# A nanobody meets a TrmB-domain protein

Our target is a protein from Caldalkalibacillus that contains the N-terminal domain of a TrmB transcription regulator.

Here is the target sequence: MPCTQPESFLSSTEIRFYLQALLDQPLTETELSKQVQHPLFKVRSTVRELARLGYVQQEEHVSLTEKGLTYLRGAQETQDT

The site spans two loops, both carrying acidic residues, and neighbouring strands and helices, with the helices contributing several leucines. Our binder is a nanobody, with three variable loops, CDR1 to CDR3, on a supporting framework.

We start from this sequence: QVQLQESGGGLVQAGGSLRLSCAASGNTSGINRMGWYRQAPGKEREFVAGIRSDRTNYADSVKGRFTISRDNAKNTVYLQMNSLKPEDTAVYYCAAIDRVNLRLYWGQGTQVTVSS

Folding the sequences together gives this model.
């Protein structure tokens, strides 16, 4: 079985979507699954990749890191002018 | 800039209680969420409790024992820690996210030590 999925599966849109969902509060993967309306297996793989990128800290609750917030700032600045 | 000042840490016997405070100062108009994290010796920092205007959430290890609350007039959050256990021993950090500028602020931490 493929043990690595290319990071190309996570578009900037998908990354922003997940990080924005975590902006209001840290969430368990189950809570995040409900918030983003994705199956839990997809959420788990996405969170694992976000953690590898350094954008989230994965424990019982998934929480944003400073690097994840910096990523959101870059995307927001591009959209807002 | 936002500055966070924790207080209320100390030494307490198992089964005891402590109340931590975190006062936010500076330009706090964009602060939406505040919360508490802790780091025990030799472990990674972990989430404890968070609060935004109408919701709270907790790590499973502290549910039913810890209560987070906020006094919006003072820009202060509190962590009421009851039924303390030796495994609650850690440096407790206050954190806040400014949702307008998307910045994360941390306090300097306060030591909580629970003796058996």

All the structures and binding changes I describe are computational predictions, not experimental observations. Numbering runs sequentially along each chain rather than following an antibody scheme. Each mutant is made from, and compared with, the best design so far, which I call the baseline.

## The target's Asp24 loop

We begin with R33N and R52H, and on the matter of this pair, predicted binding improves. The binder's Arg33 lies against the target's Asp24, Gln25 and Pro26 and hydrogen-bonds to the Asp24 backbone. Asn33 covers less of that loop but bonds to the backbones of both Leu23 and Asp24. The binder's His52 keeps the old arginine's contact with Asp24 and adds a hydrogen bond. The extra bonds plausibly help, though I cannot divide the credit. Both mutations enter the baseline.

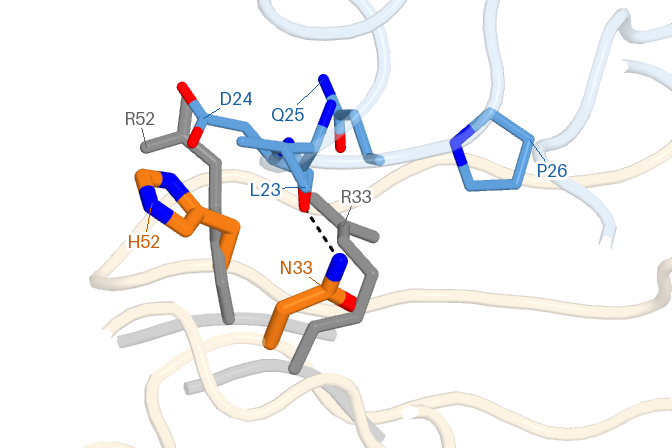
R33N and R52H, with old side chains in gray, new ones in orange, and the target's Leu23, Asp24, Gln25 and Pro26 in blue. Throughout, dashed lines are the polar contacts of just the one model drawn; a bond that most other predictions lack is treated as absent in the text.

If we now make N33T and I97N, the baseline is expected to be the better binder by far. The mutant cannot be placed reliably on the target. It gives up the amide that bonds to the target's backbone and an isoleucine resting on the target's Leu69, and either loss could matter.

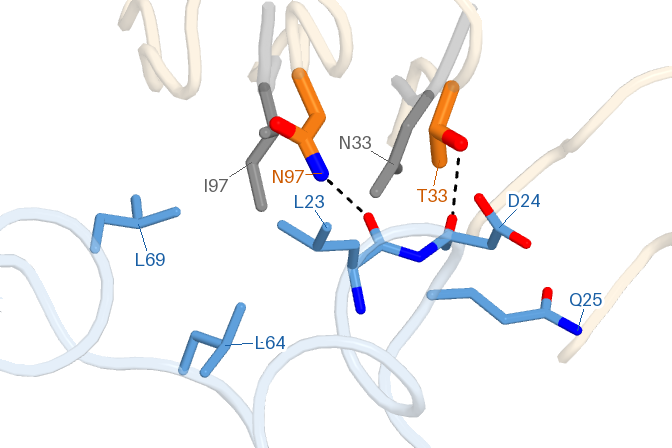
N33T and I97N with the target's Leu23, Asp24, Leu64 and Leu69.

## CDR2 beside the target's Pro26 and His61

The way I read the prediction, N57T is a loss for binding. The binder's Asn57 bridges two target loops, hydrogen-bonding to the Pro26 backbone and to His61. Thr57 touches His61 but makes neither bond. An amide can donate and accept through separate atoms, and I infer that threonine's shorter reach cannot span the same gap. We keep asparagine.

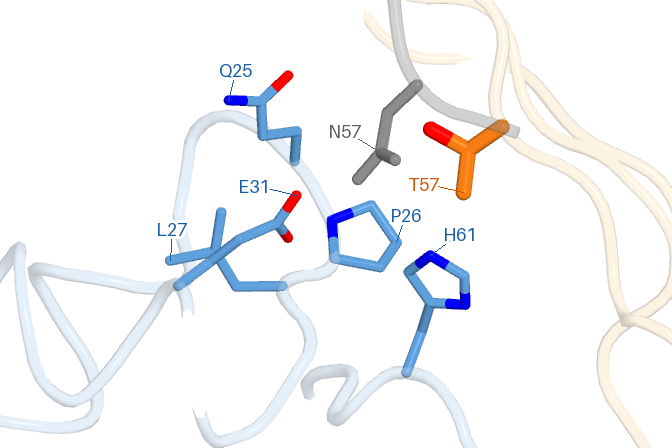
N57T near the target's Gln25, Pro26 and His61.

With A59L, the modelled interaction is favoured. The binder's Ala59 only grazes the target's Glu60 and His61, whereas leucine settles against Glu60. Glutamate has two methylene groups beneath its charged tip, so a longer hydrophobic side chain may find useful surface there. Leu59 joins the baseline.

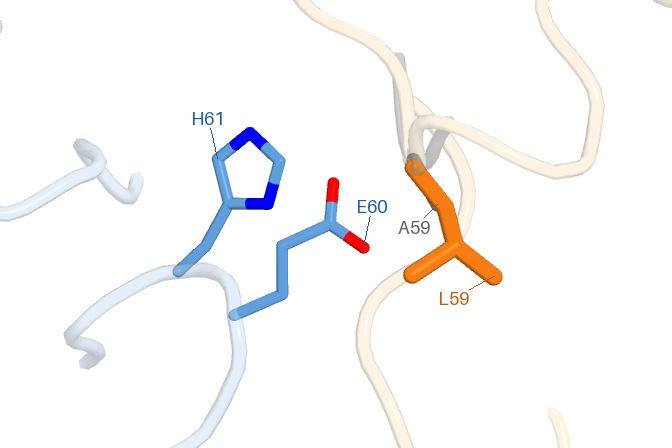
A59L beside the target's Glu60 and His61.

Adding N57T and R103Y should make binding weaker. Thr57 now bonds to the target's Gln25, but the bridge is again missing. Tyr103 keeps contact with the target's Arg73 while removing a close pairing of positive charges, and elsewhere the binder's Ile97 loses its contact with Leu69 on the target. Any electrostatic relief seems too small to cover the losses.

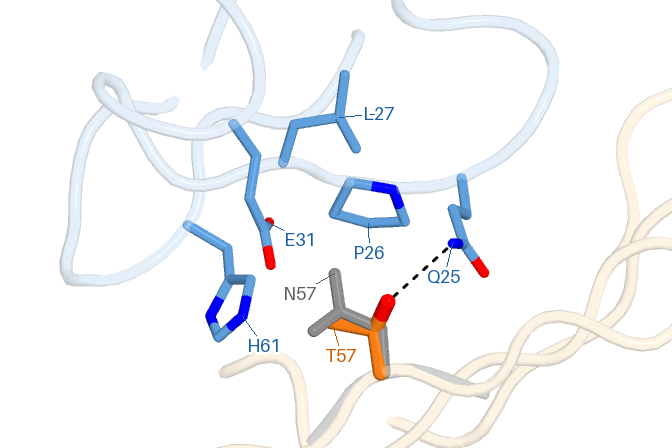
N57T with the target's Gln25, Pro26 and His61.

As for N57Q with L104N, predicted binding suffers badly. Glutamine keeps the amide but is one carbon longer, and it abandons the bridge to touch the target's Gln25 and bond to Glu31. The binder's Leu104 only brushes the target's Glu66 and Leu69, while Asn104 sets a polar group against that leucine. Either the extra reach or the polar mismatch could be costly.

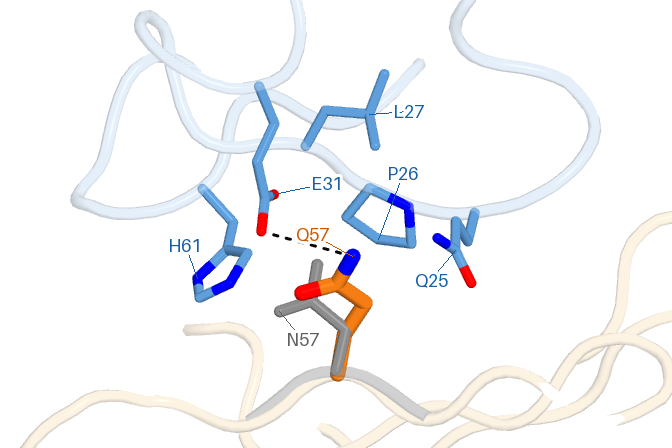
N57Q among the target's Gln25, Pro26, Glu31 and His61.

## CDR3 and CDR1 around the target's Asp24

If R99Y goes ahead, the baseline remains much the better binder in the model. The binder's Arg99 lies along the target's Leu23 and forms a salt bridge with Asp24, while tyrosine finds no lasting contact. Arginine appears to suit this spot twice over, with a hydrocarbon stem for the leucine and a positive tip for the carboxylate.

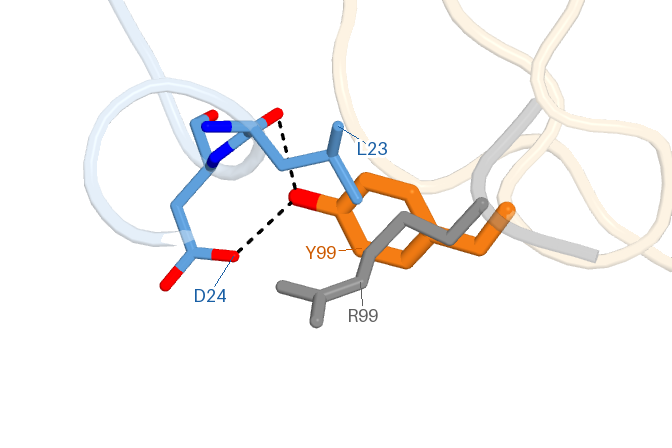
R99Y beside the target's Leu23 and Asp24.

I see N33F with N101E as a gain for predicted binding. Phe33 trades asparagine's backbone hydrogen bonds for broad contact with the target's Asp24, Gln25 and Pro26, and aromatic rings often sit well against proline. Two other binder residues also engage: Asn32 bonds to the target's Asp24, and Tyr37 both touches and bonds to the target's Ser63. Glu101, like the asparagine before it, hardly reaches the target's Arg73, although opposite charges can attract at a distance. The credit belongs to the pair, and both mutations go forward.

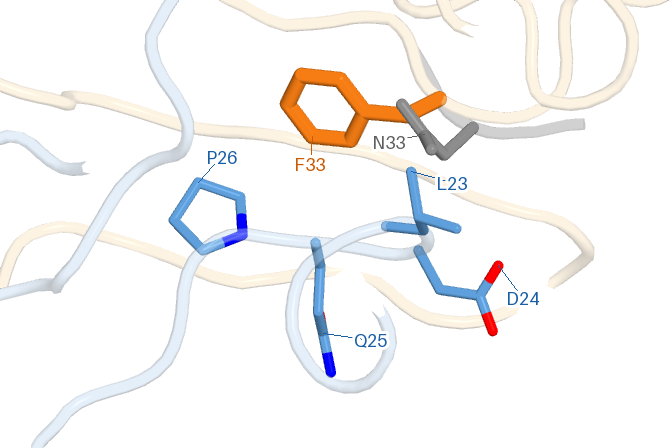
N33F with the target's Leu23, Asp24, Gln25 and Pro26.

## CDR3 along the target's Leu69 helix

In the mutant carrying L102G and L104I, the computed interaction is strongly disfavoured. The binder's Leu102 nestles among the target's Leu23, Leu69, Leu72 and Arg73, and its Leu104 rests on the target's Thr65 and Glu66. The mutant has no dependable bound structure. I suspect that glycine leaves the leucine cluster uncovered and loosens the loop, but isoleucine may share the blame.

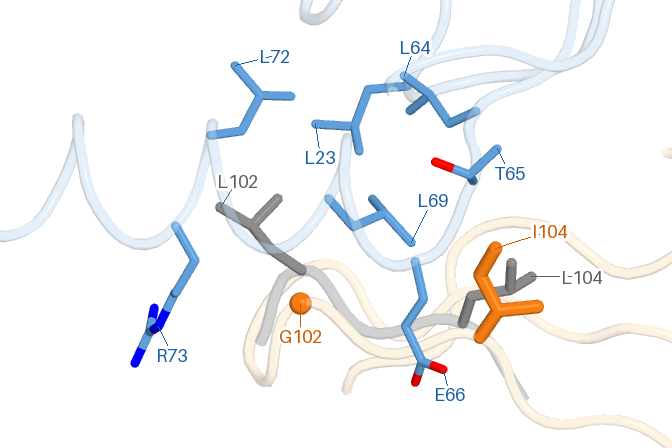
L102G and L104I with the target's Leu23, Thr65, Glu66, Leu69, Leu72 and Arg73.

Introducing E101P and L104I should make binding far weaker. Pro101 stays at the fringe of the target's Arg73, while Ile104 keeps the target's Glu66 and exchanges Thr65 for Leu69. The binder's His52 regains a hydrogen bond to the target's Asp24, but Asn32 and Tyr37 on the binder lose theirs. Proline restricts the backbone and isoleucine branches close to it, so either might alter how CDR3 sits.

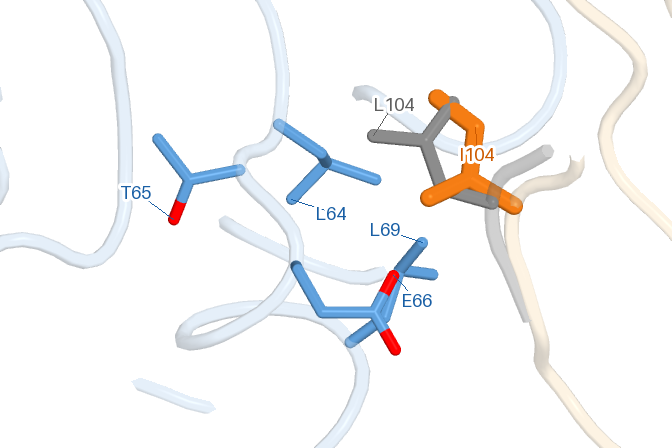
L104I beside the target's Thr65, Glu66 and Leu69.

## The target's Gln25 and its neighbours

When it comes to H52R with N57T, modelled binding suffers. The binder's His52 touches the target's Asp24 and Gln25, but the restored arginine touches only Asp24. Thr57 once more swaps the bridge for a bond to Gln25. Since N57T is unfavourable alone, this tells us little about position 52.

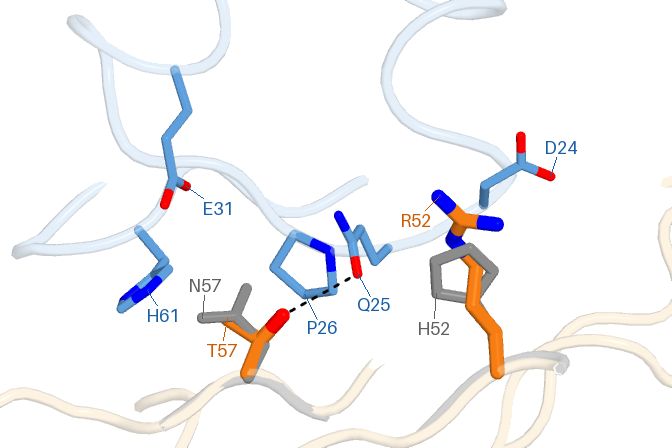
H52R and N57T near the target's Asp24, Gln25, Pro26 and His61.

If we make F33I and R103S, the baseline is predicted to bind far better than the mutant. Ile33 holds no stable contact with the loop that phenylalanine covers. Ser103 removes the like charge beside the target's Arg73, but also most of the contact. The binder's Asn32 and Tyr37 lose their bonds, and its Glu46 comes close to the target's similarly charged Glu59. New contacts from the binder's Asn57 to the target's Gln25 and His61 apparently do not compensate.

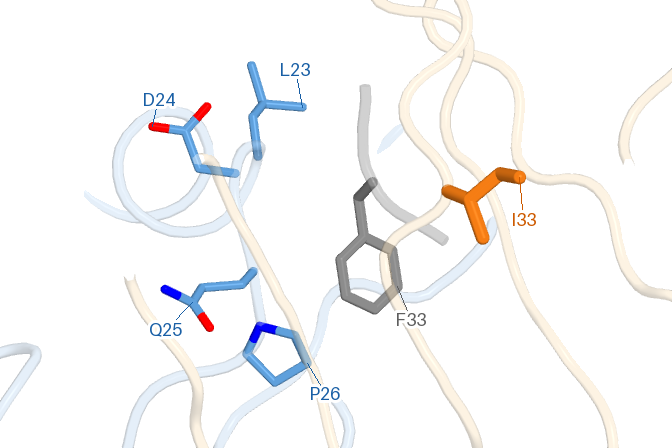
F33I with the target's Asp24, Gln25 and Pro26.

## Around the target's Leu23

My reading of L102F with L104Y is a large loss in computed binding. Phe102 retains leucine's contacts and adds the target's Gln76. Tyr104 bonds to the backbone of the target's Leu64 and lies against Leu64, Glu66 and Leu69. Elsewhere, the binder's Asn57 gains a bond to the target's Glu31, while its Tyr37 lets go of the target's Ser63. The contacts do not readily explain so large a drop, which is a warning against judging a design by how much it touches.

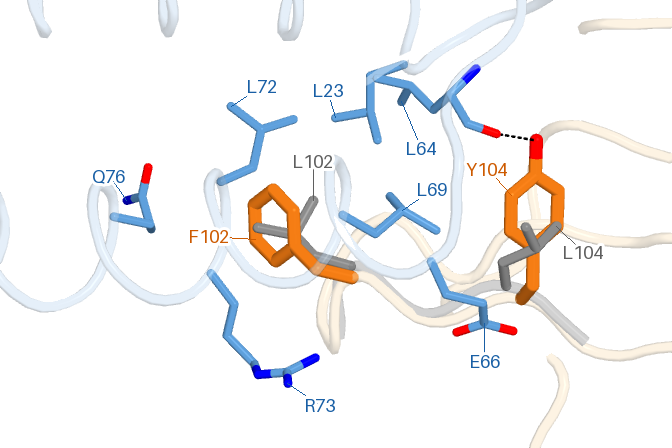
L102F and L104Y with the target's Leu23, Leu64, Leu69, Leu72 and Gln76.

With I97T and R99E, the predicted interaction is heavily disfavoured, and no trustworthy complex emerges. In this baseline, the binder's Ile97 only skims the target's Leu23 and Leu64, while its Arg99 makes the salt bridge to the target's Asp24. Glutamate would bring a negative charge toward that carboxylate. Repulsion is my leading explanation, though the two mutations are not separated here.

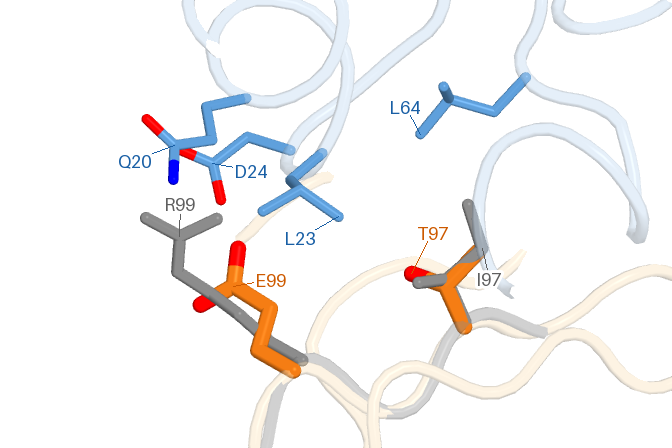
I97T and R99E laid onto the earlier design's pose, with the target's Gln20, Leu23, Asp24 and Leu64.

Putting F33K into the binder should weaken binding greatly. The ring covering the target's Asp24, Gln25 and Pro26 is gone, and the model cannot settle on a bound arrangement. A nearby aspartate is evidently no guarantee that lysine will fit. Yet the starting arginine does engage this loop, so charge alone is an unlikely explanation. Perhaps the flat groups of phenylalanine, asparagine and arginine suit the surface better than lysine's flexible tip.

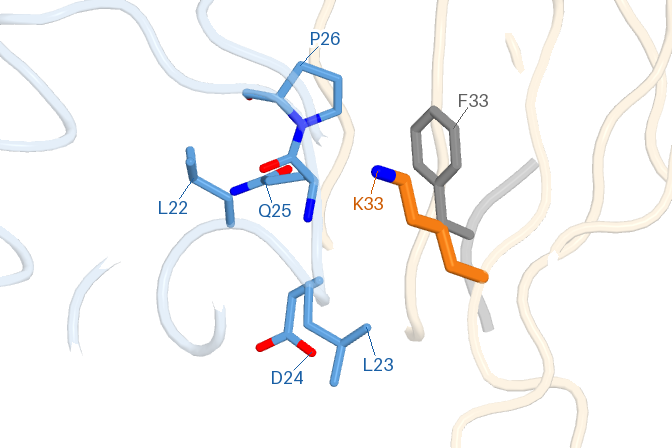
F33K near the target's Leu23, Asp24, Gln25 and Pro26.

In the case of N57S with L102V, predicted binding declines. Ser57 keeps the bond to the target's His61 but loses the one to Pro26. Val102 holds on to the target's Leu69, Leu72 and Arg73 but no longer reaches Leu23. Also lost are the bond from binder Tyr37 to target Ser63 and the contact of binder Leu104 with target Thr65. Both new side chains may simply be too short, and the baseline stands.

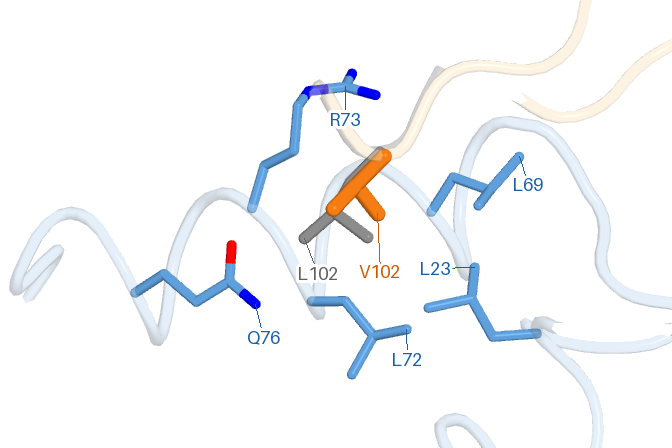
L102V with the target's Leu23, Leu69, Leu72 and Arg73.

## The whole interface

The best design differs from the start by R33F, R52H, A59L and N101E. It is predicted to bind far better, and its interface is modelled with confidence.

Here is its sequence: QVQLQESGGGLVQAGGSLRLSCAASGNTSGINFMGWYRQAPGKEREFVAGIHSDRTNYLDSVKGRFTISRDNAKNTVYLQMNSLKPEDTAVYYCAAIDRVELRLYWGQGTQVTVSS

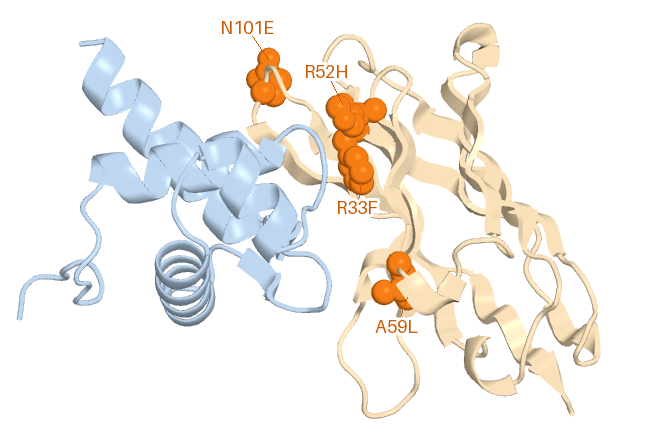
The final complex, with the target in pale blue, the binder in pale orange, and side chains that differ from the start as orange spheres.

So what does this target want? The clearest predictions favour three binder residues: Arg99 to pair with the target's Asp24, Asn57 to bridge its Pro26 and His61, and Phe33 to lie across the loop from Asp24 to Pro26. They also favour leucine over alanine at binder position 59, against the target's Glu60. On the less direct evidence of paired mutations, they support the binder's His52 and Glu101, Leu102 in the target's leucine cluster, and Leu104 beside the target's Thr65 and Glu66.

The same predictions argue against giving up the salt bridge, changing the reach of the side chain at binder position 57, or putting lysine at 33. More tentatively, they discourage threonine or isoleucine at 33 and smaller, bulkier or differently branched replacements for the CDR3 leucines at 102 and 104.